# Fitting an antibody to a PilZ domain, mutation by mutation

Here is our target, a PilZ domain-containing protein from unclassified Acidobacteriota: MVPGKTTSRPATSPSRRLTSRVPTPGDVWVYWRCHGREDVSRVRDMSMGGLFIETSEPKDEGVRARLDFLVQEGQIRADAEVRHASSGIGLGLKFTALSEQDRPKLAALLTRLRAARNSH

And here is the antibody Fv we started from: VH: EVQLVQSGAEVKKPGESLKISCKGSGYTFEDYKIGWVRQMPGKGLEWMGIIDPEDSNTRYSPSFQGQVTISADKSISTAYLQWSSLKASDTAMYYCARNEGFFFYLDFWGQGTLVTVSS VL: DIVMTQSPDSLAVSLGERATINCKSSQSVLHKKANIHFLAWYQQKPGQPPKLLIYWGNFLASGVPDRFSGSGSGTDFTLTISSLQAEDVAVYYCQQSLGEPLTFGQGTKVEIK

Backbone model:
């Protein structure tokens, strides 16, 4: 079962709440580009520090990727590094750069996704 | 600050060659594609094509395929638009613009290069 | 090619009044997986390059005044200037980016009445 509406809003500061991974109960999609390959993949879960994307593309750990989120908060651009590759399942990515303009949009996205989870 | 600075205006005769440039700064040049847009005098905007500076993969609008060459040199953060033999009908303003990934919307534009081709 | 058709070709509006520009695409510009309309609006003031106003149909680009708004879905889109200002005199273009070649509408010239 995807973690969801089993608890009230987590306590403590907004930054702590935003560092934990949250499932994406609706469709969250990201455009990503890595070594000349580009695709649009579904995000399985995400936090302020990273995300897991569903893809069968094999990529080595440490490889750089550029991300553009396709979300209602507007365009969010990030650089990321492949931290984990699960063959045939997906890629775990850690954000390495995010502009000052886009950081608030990512936080708003995560707030919305957590609120959707909690309303179940 | 993201900037695209284009080479200066050109006055040419029919049959001459020309290569105009678009230099990007304030961002990692090879992370974004560069598109070229033509605007004929008093007319609207026409997408000519796009290049990915990372691998030089280039795509053209069918209307411009074979008419121009789009290229890039990522080592100097510069994209190019080039004609081997200009025609009077090539008289126009030419813009480069930065493309966003799959979206192809053009978030930053160069100042334009006016090309005038006349006998 | 996805044909983009704007209406009207020109529009005269009194200062402070509402200006409305329509854009119709020959086929849907919706990216189905993302549920995002790949539709942008540009402003081109006299003697200047175009400037991005709206992306994805209804999102304001950075630094664009909130009197500008975009709406619509599928094939029918609208740019609205809620209270026209003198500096809004320009030609406005819609553009689809779902498919290559990227295509622009023919443009709508907005003038002060």

The site lay across the target's strands and a loop running from L70 to Q75. It offered charged residues, including R33, E38, R66, D68 and R77, and nonpolar surface at W29, Y31, V40 and L70. I'll label antibody residues heavy or light, numbered sequentially along each chain; all others belong to the target. Every structure was computed, as was every verdict on whether binding rose, fell or held.

## Light Y55->M

Our first trial, light Y55->M, ranked worse. This framework tyrosine had rested against G74 and Q75 and hydrogen-bonded to the Q75 backbone. Methionine, with no ring or hydroxyl, kept only the packing against Q75. A new hydrogen bond from light K33 to the V40 backbone apparently could not compensate, and tyrosine stayed.

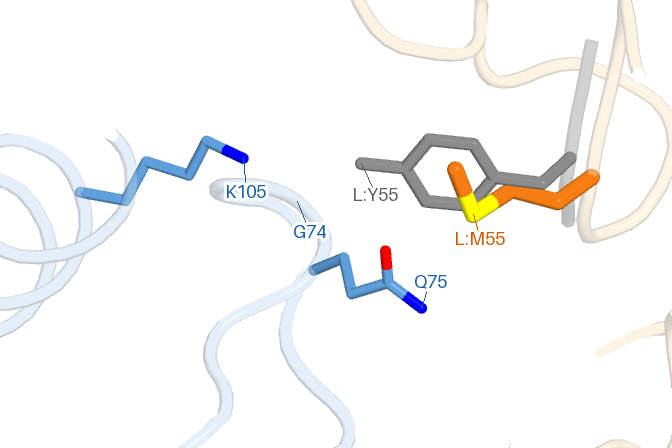
Light Y55->M with target G74, Q75 and K105, showing the old side chain in gray, the new in orange and the target in blue. Dashes in these pictures mark polar contacts in a single prediction; the text counts only contacts that most of the models share.

## Heavy E100->Q and F103->W

Heavy E100->Q with F103->W, both in CDR-H3, was predicted to be tolerated. Glutamine removed a negative charge near D68 and kept a hydrogen bond to Q75, but gave up a salt bridge with R77, perhaps an even trade. Tryptophan covered D68 and L70 as phenylalanine had. Neither mutation was kept.

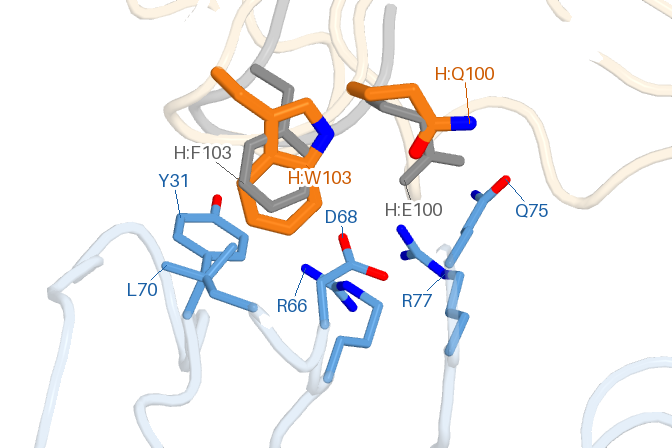
Heavy E100->Q and F103->W among target Y31, R66, D68, L70, Q75 and R77.

## Heavy F102->T and light F59->W

Pairing heavy F102->T with light F59->W was predicted to be severely damaging. Heavy F102 had lain against Y31, E38 and V40, and light F59, in CDR-L2, against Q72 and G74. The variant could not be placed reliably on the target, so I can't blame either mutation alone. Both were discarded.

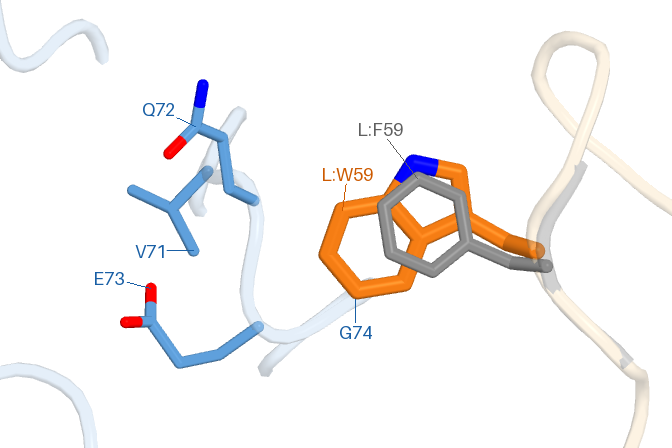
Light F59->W near target V71, Q72, E73 and G74, with the variant laid onto the earlier design's pose.

## Heavy F102->L

Heavy F102->L was expected to help, and it became the best design so far. Curiously, leucine made no lasting contact where the ring had touched Y31, E38 and V40. Heavy D52 was also no longer close to the similarly charged E38. Perhaps a smaller hydrophobic residue let the loop settle better, but the contacts don't fully explain the gain.

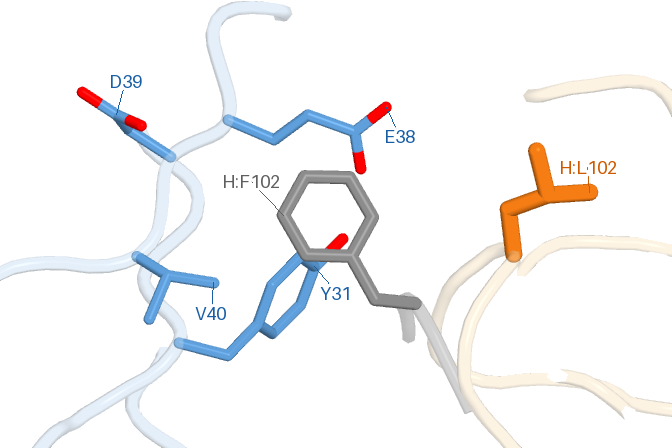
Heavy F102->L beside target Y31, E38, D39 and V40.

## Light F38->E and F59->S

Next came light F38->E and F59->S, which ranked far worse and were dropped. Light F38, in CDR-L1, had touched L70, while light F59 covered Q72 through G74. Swapping two rings for polar side chains plausibly stripped away hydrophobic cover, though no trustworthy pose emerged to check this.

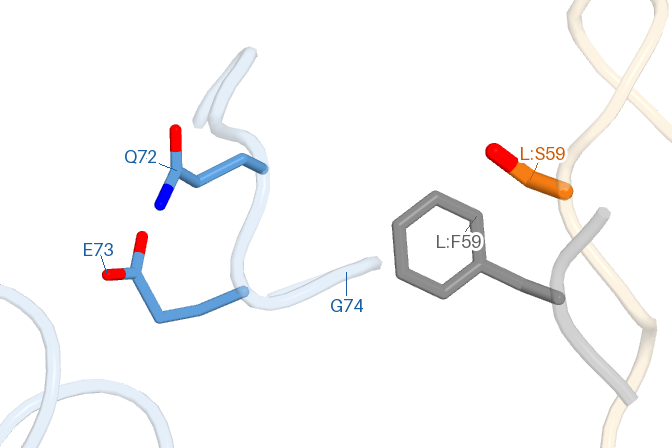
Light F59->S with target Q72, E73 and G74.

## Heavy G101->M and light I36->V

Heavy G101->M together with light I36->V was expected to hurt badly. The glycine had only grazed Y31, and the CDR-L1 isoleucine had met L70 and V71. Methionine may have crowded CDR-H3, or valine may have fallen short. The modelled complex was too uncertain to say, and we kept neither.

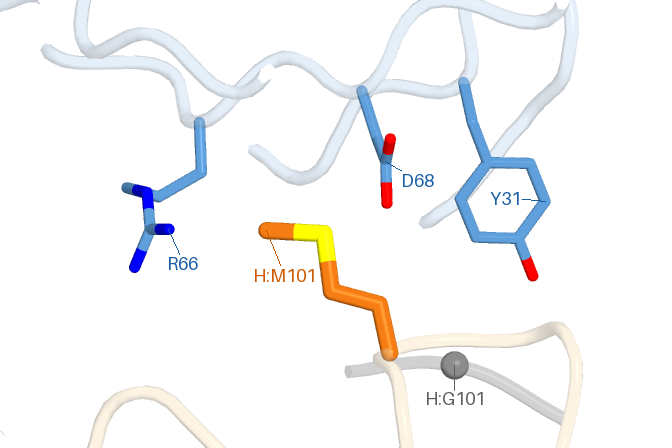
Heavy G101->M near target Y31, R66 and D68.

## Heavy E100->Q and light I36->L

Heavy E100->Q, this time with light I36->L, was predicted to be advantageous, and both were carried forward. Glutamine kept the Q75 hydrogen bond and could lie against D68 without repulsion. Leucine preserved the contacts with L70 and V71.

Around R77, heavy D31 gained a backbone hydrogen bond, heavy R98 no longer brought a like charge close, and heavy D107 lost its salt bridge. Easing repulsion may have helped, but the credit belongs to the pair.

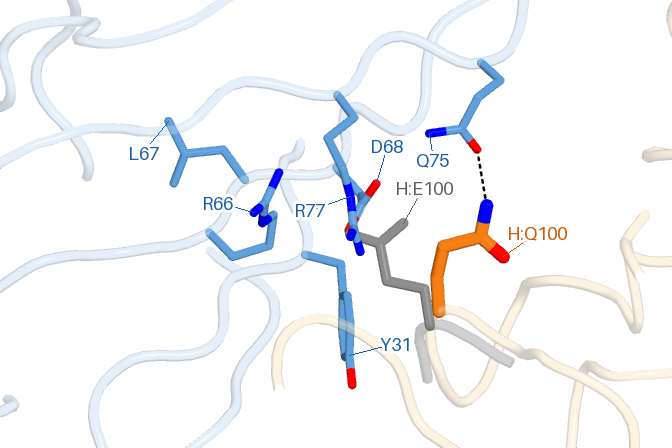
Heavy E100->Q among target Y31, R66, L67, D68, Q75 and R77.

## Heavy D31->Y

In CDR-H1, heavy D31->Y ranked below the best design so far. Aspartate had formed salt bridges with R64 and R66. Tyrosine kept the backbone hydrogen bonds to R33 and R77 and still leaned on R66, but lost both bridges. Those polar contacts probably mattered more than escaping the nearby negative D79, so aspartate remained.

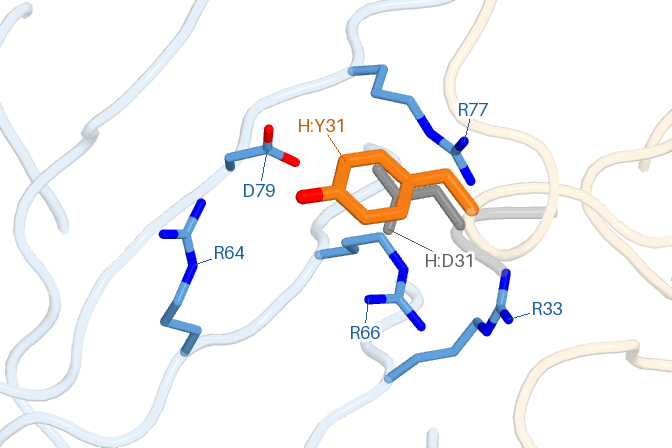
Heavy D31->Y with target R33, R64, R66, R77 and D79.

## Light H31->F and F59->I

The combination of light H31->F and F59->I ranked better and became the best design so far. In CDR-L1, histidine had made no persistent contact, whereas phenylalanine reached V40 and L70, a natural match for a nonpolar ring. Isoleucine kept G74 and let go of Q72.

Heavy Q100 gained a hydrogen bond to D68, heavy F104 reached Q75 and light A34 reached W29, while heavy F103 and light F38 left L70. The new hydrophobic contact is a tempting explanation, but neither mutation was tested alone.

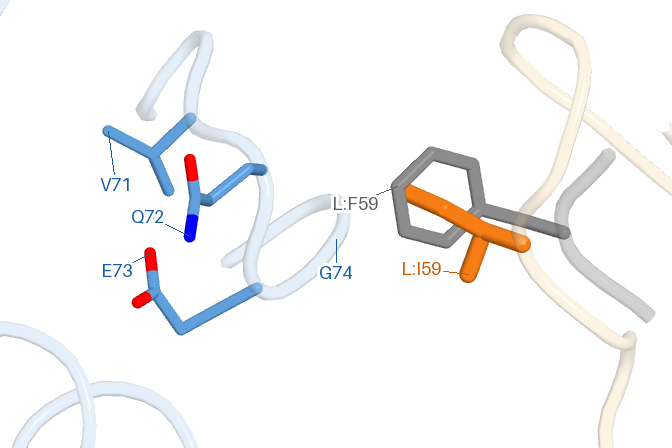
Light F59->I beside target V71, Q72, E73 and G74.

## Heavy D31->G and light L36->V

Heavy D31->G with light L36->V was expected to hurt. Glycine made backbone hydrogen bonds to R33 and R77 but had no side chain to offer R66. The shorter valine held V71 and lost L70. Either loss could have mattered, and both mutations were set aside.

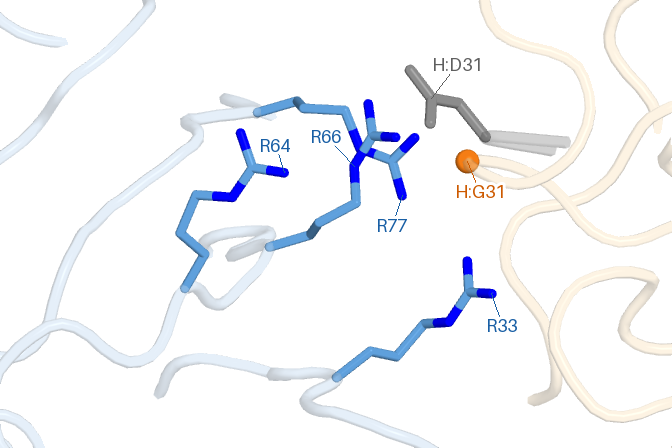
Heavy D31->G with target R33, R64, R66 and R77.

## Heavy Y32->F

Removing a CDR-H1 hydroxyl through heavy Y32->F left the ranking about level. Both rings lay against R77, suggesting that the hydroxyl added little in this design. Tyrosine was retained.

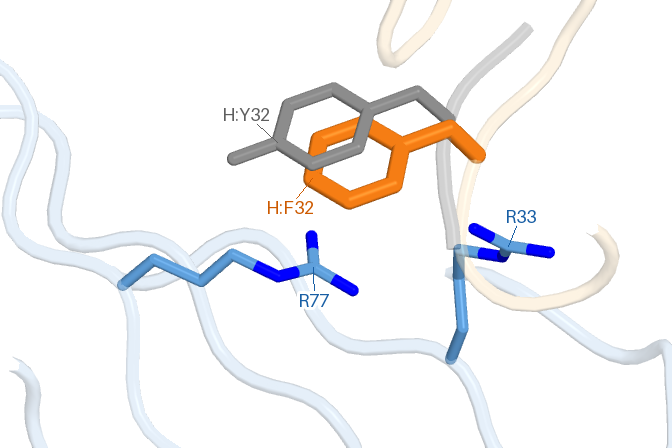
Heavy Y32->F near target R33 and R77.

## Light E100->D

Light E100->D, in CDR-L3, was predicted to be tolerated but was not adopted. Neither acid had a stable contact with the target. A few contacts shifted elsewhere, including the loss of heavy Q100's hydrogen bond to D68, with no clear net effect.

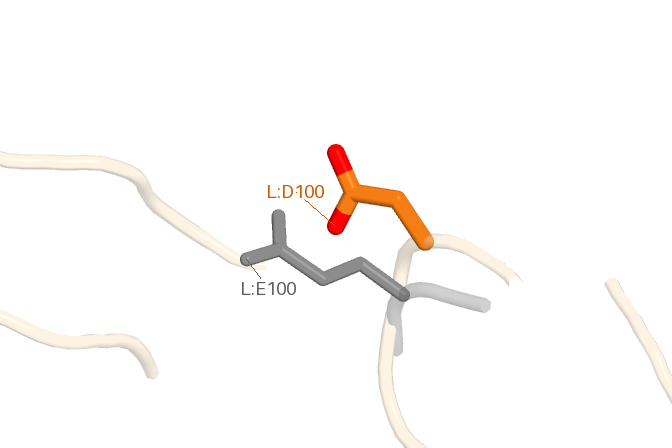
Light E100->D, with no target residue close enough to draw.

## Heavy E30->D

Heavy E30->D was expected to make little difference. Glutamate had a backbone hydrogen bond to R33, while aspartate only brushed R33 and R66. That bond at the start of CDR-H1 seemed dispensable, but with nothing gained, glutamate stayed.

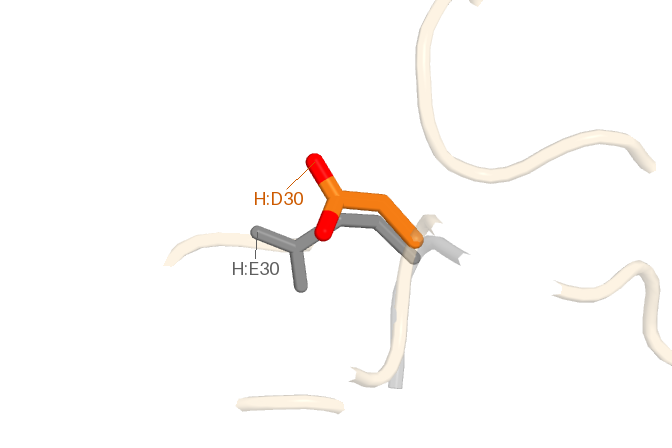
Heavy E30->D, with no target residue near enough to be shown.

## Light K33->D and A34->K

For light K33->D with A34->K, both in CDR-L1, the prediction was damaging. Light K33 had packed against W29 and made a backbone hydrogen bond to it, and aspartate did neither. The new lysine traded alanine's contacts with W29 and L70 for a D27 salt bridge and a hydrogen bond to the G26 backbone. Neighbors moved onto W29, but light F31 lost V40. The polar gains apparently did not repay the lost packing, and the pair was dropped.

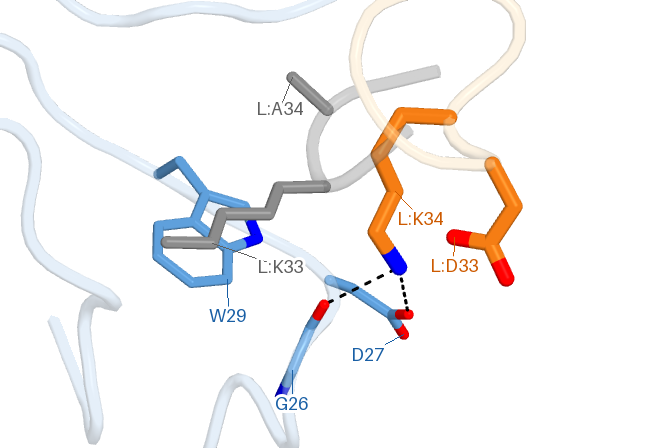
Light A34->K and K33->D with target G26, D27 and W29, the old binder laid onto the new pose.

## Heavy K33->N and light K33->L

Changing both chains with heavy K33->N and light K33->L ranked worse. Leucine preserved both interactions with W29. The CDR-H1 asparagine, however, lost the salt bridge with E38 and only skimmed R33, and heavy Q100 lost its hydrogen bond to D68. I suspect the missing bridge, though this trial did not isolate it. Both lysines stayed.

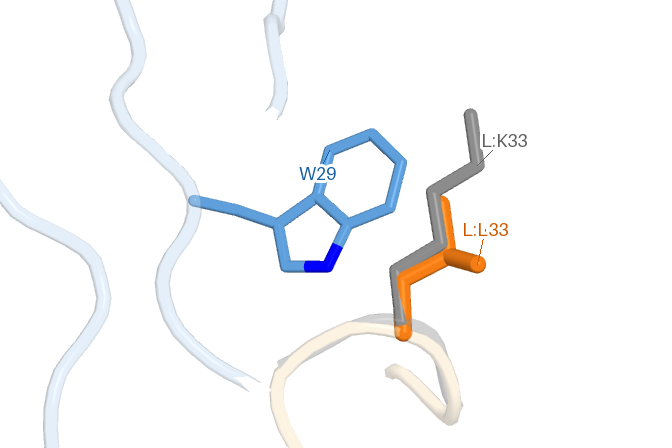
Light K33->L beside target W29.

## Heavy D31->N and Y32->H

Heavy D31->N with Y32->H was predicted to be roughly neutral and was not kept. Asparagine replaced the R66 salt bridge with a hydrogen bond, while histidine made only slight contact with R77. Alongside the tyrosine and glycine trials, this suggests that heavy position 31 benefited from a compact polar partner for R66, charged or not.

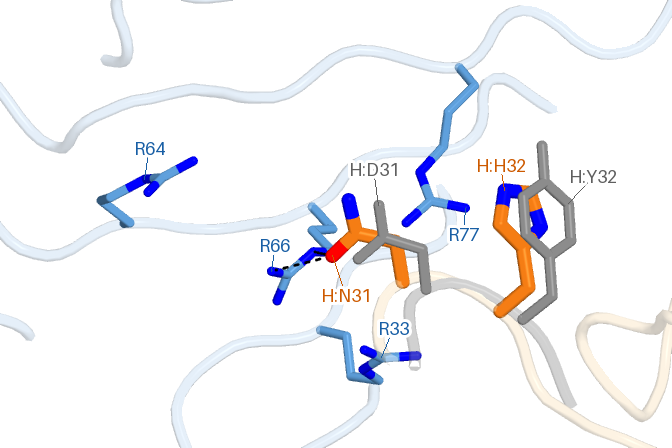
Heavy D31->N and Y32->H among target R33, R64, R66 and R77.

## What this target wants

The best design overall carried heavy E100->Q and F102->L with light H31->F, I36->L and F59->I. It ranked far better than the start, and its interface was predicted with confidence.

Here is its sequence: VH: EVQLVQSGAEVKKPGESLKISCKGSGYTFEDYKIGWVRQMPGKGLEWMGIIDPEDSNTRYSPSFQGQVTISADKSISTAYLQWSSLKASDTAMYYCARNQGLFFYLDFWGQGTLVTVSS VL: DIVMTQSPDSLAVSLGERATINCKSSQSVLFKKANLHFLAWYQQKPGQPPKLLIYWGNILASGVPDRFSGSGSGTDFTLTISSLQAEDVAVYYCQQSLGEPLTFGQGTKVEIK

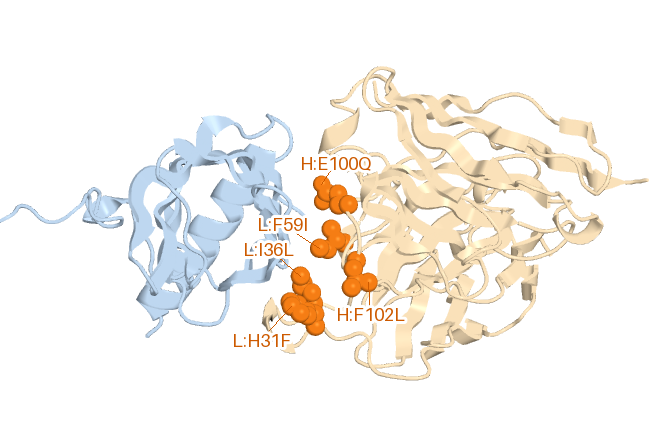
The final complex, with the target pale blue, the antibody pale orange and side chains that differ from the start as orange spheres.

So what did the predictions favor? On the charged strands, they favored complementary partners: heavy D31 for R66, heavy K33 for E38, and heavy D52 and E54 for R33, although those last two were never varied. Neutral heavy Q100 hydrogen-bonded to both D68 and R77, and leucine outranked phenylalanine at heavy 102.

Across W29, V40 and L70, they favored nonpolar contact, supplied by light F31, A34 and L36, heavy F103 and F104, and light K33 against W29. Around G74 and Q75, the favored design used the aromatic light Y55, light W56 and heavy Y105, with hydrophobic light I59 alongside.

The predictions argued against replacing light Y55 with methionine or leaving R66 without a polar partner at heavy 31. More tentatively, since these came in pairs, they discouraged shortening light 36 to valine, filling in heavy G101, removing heavy K33's charge, or putting charged residues against L70.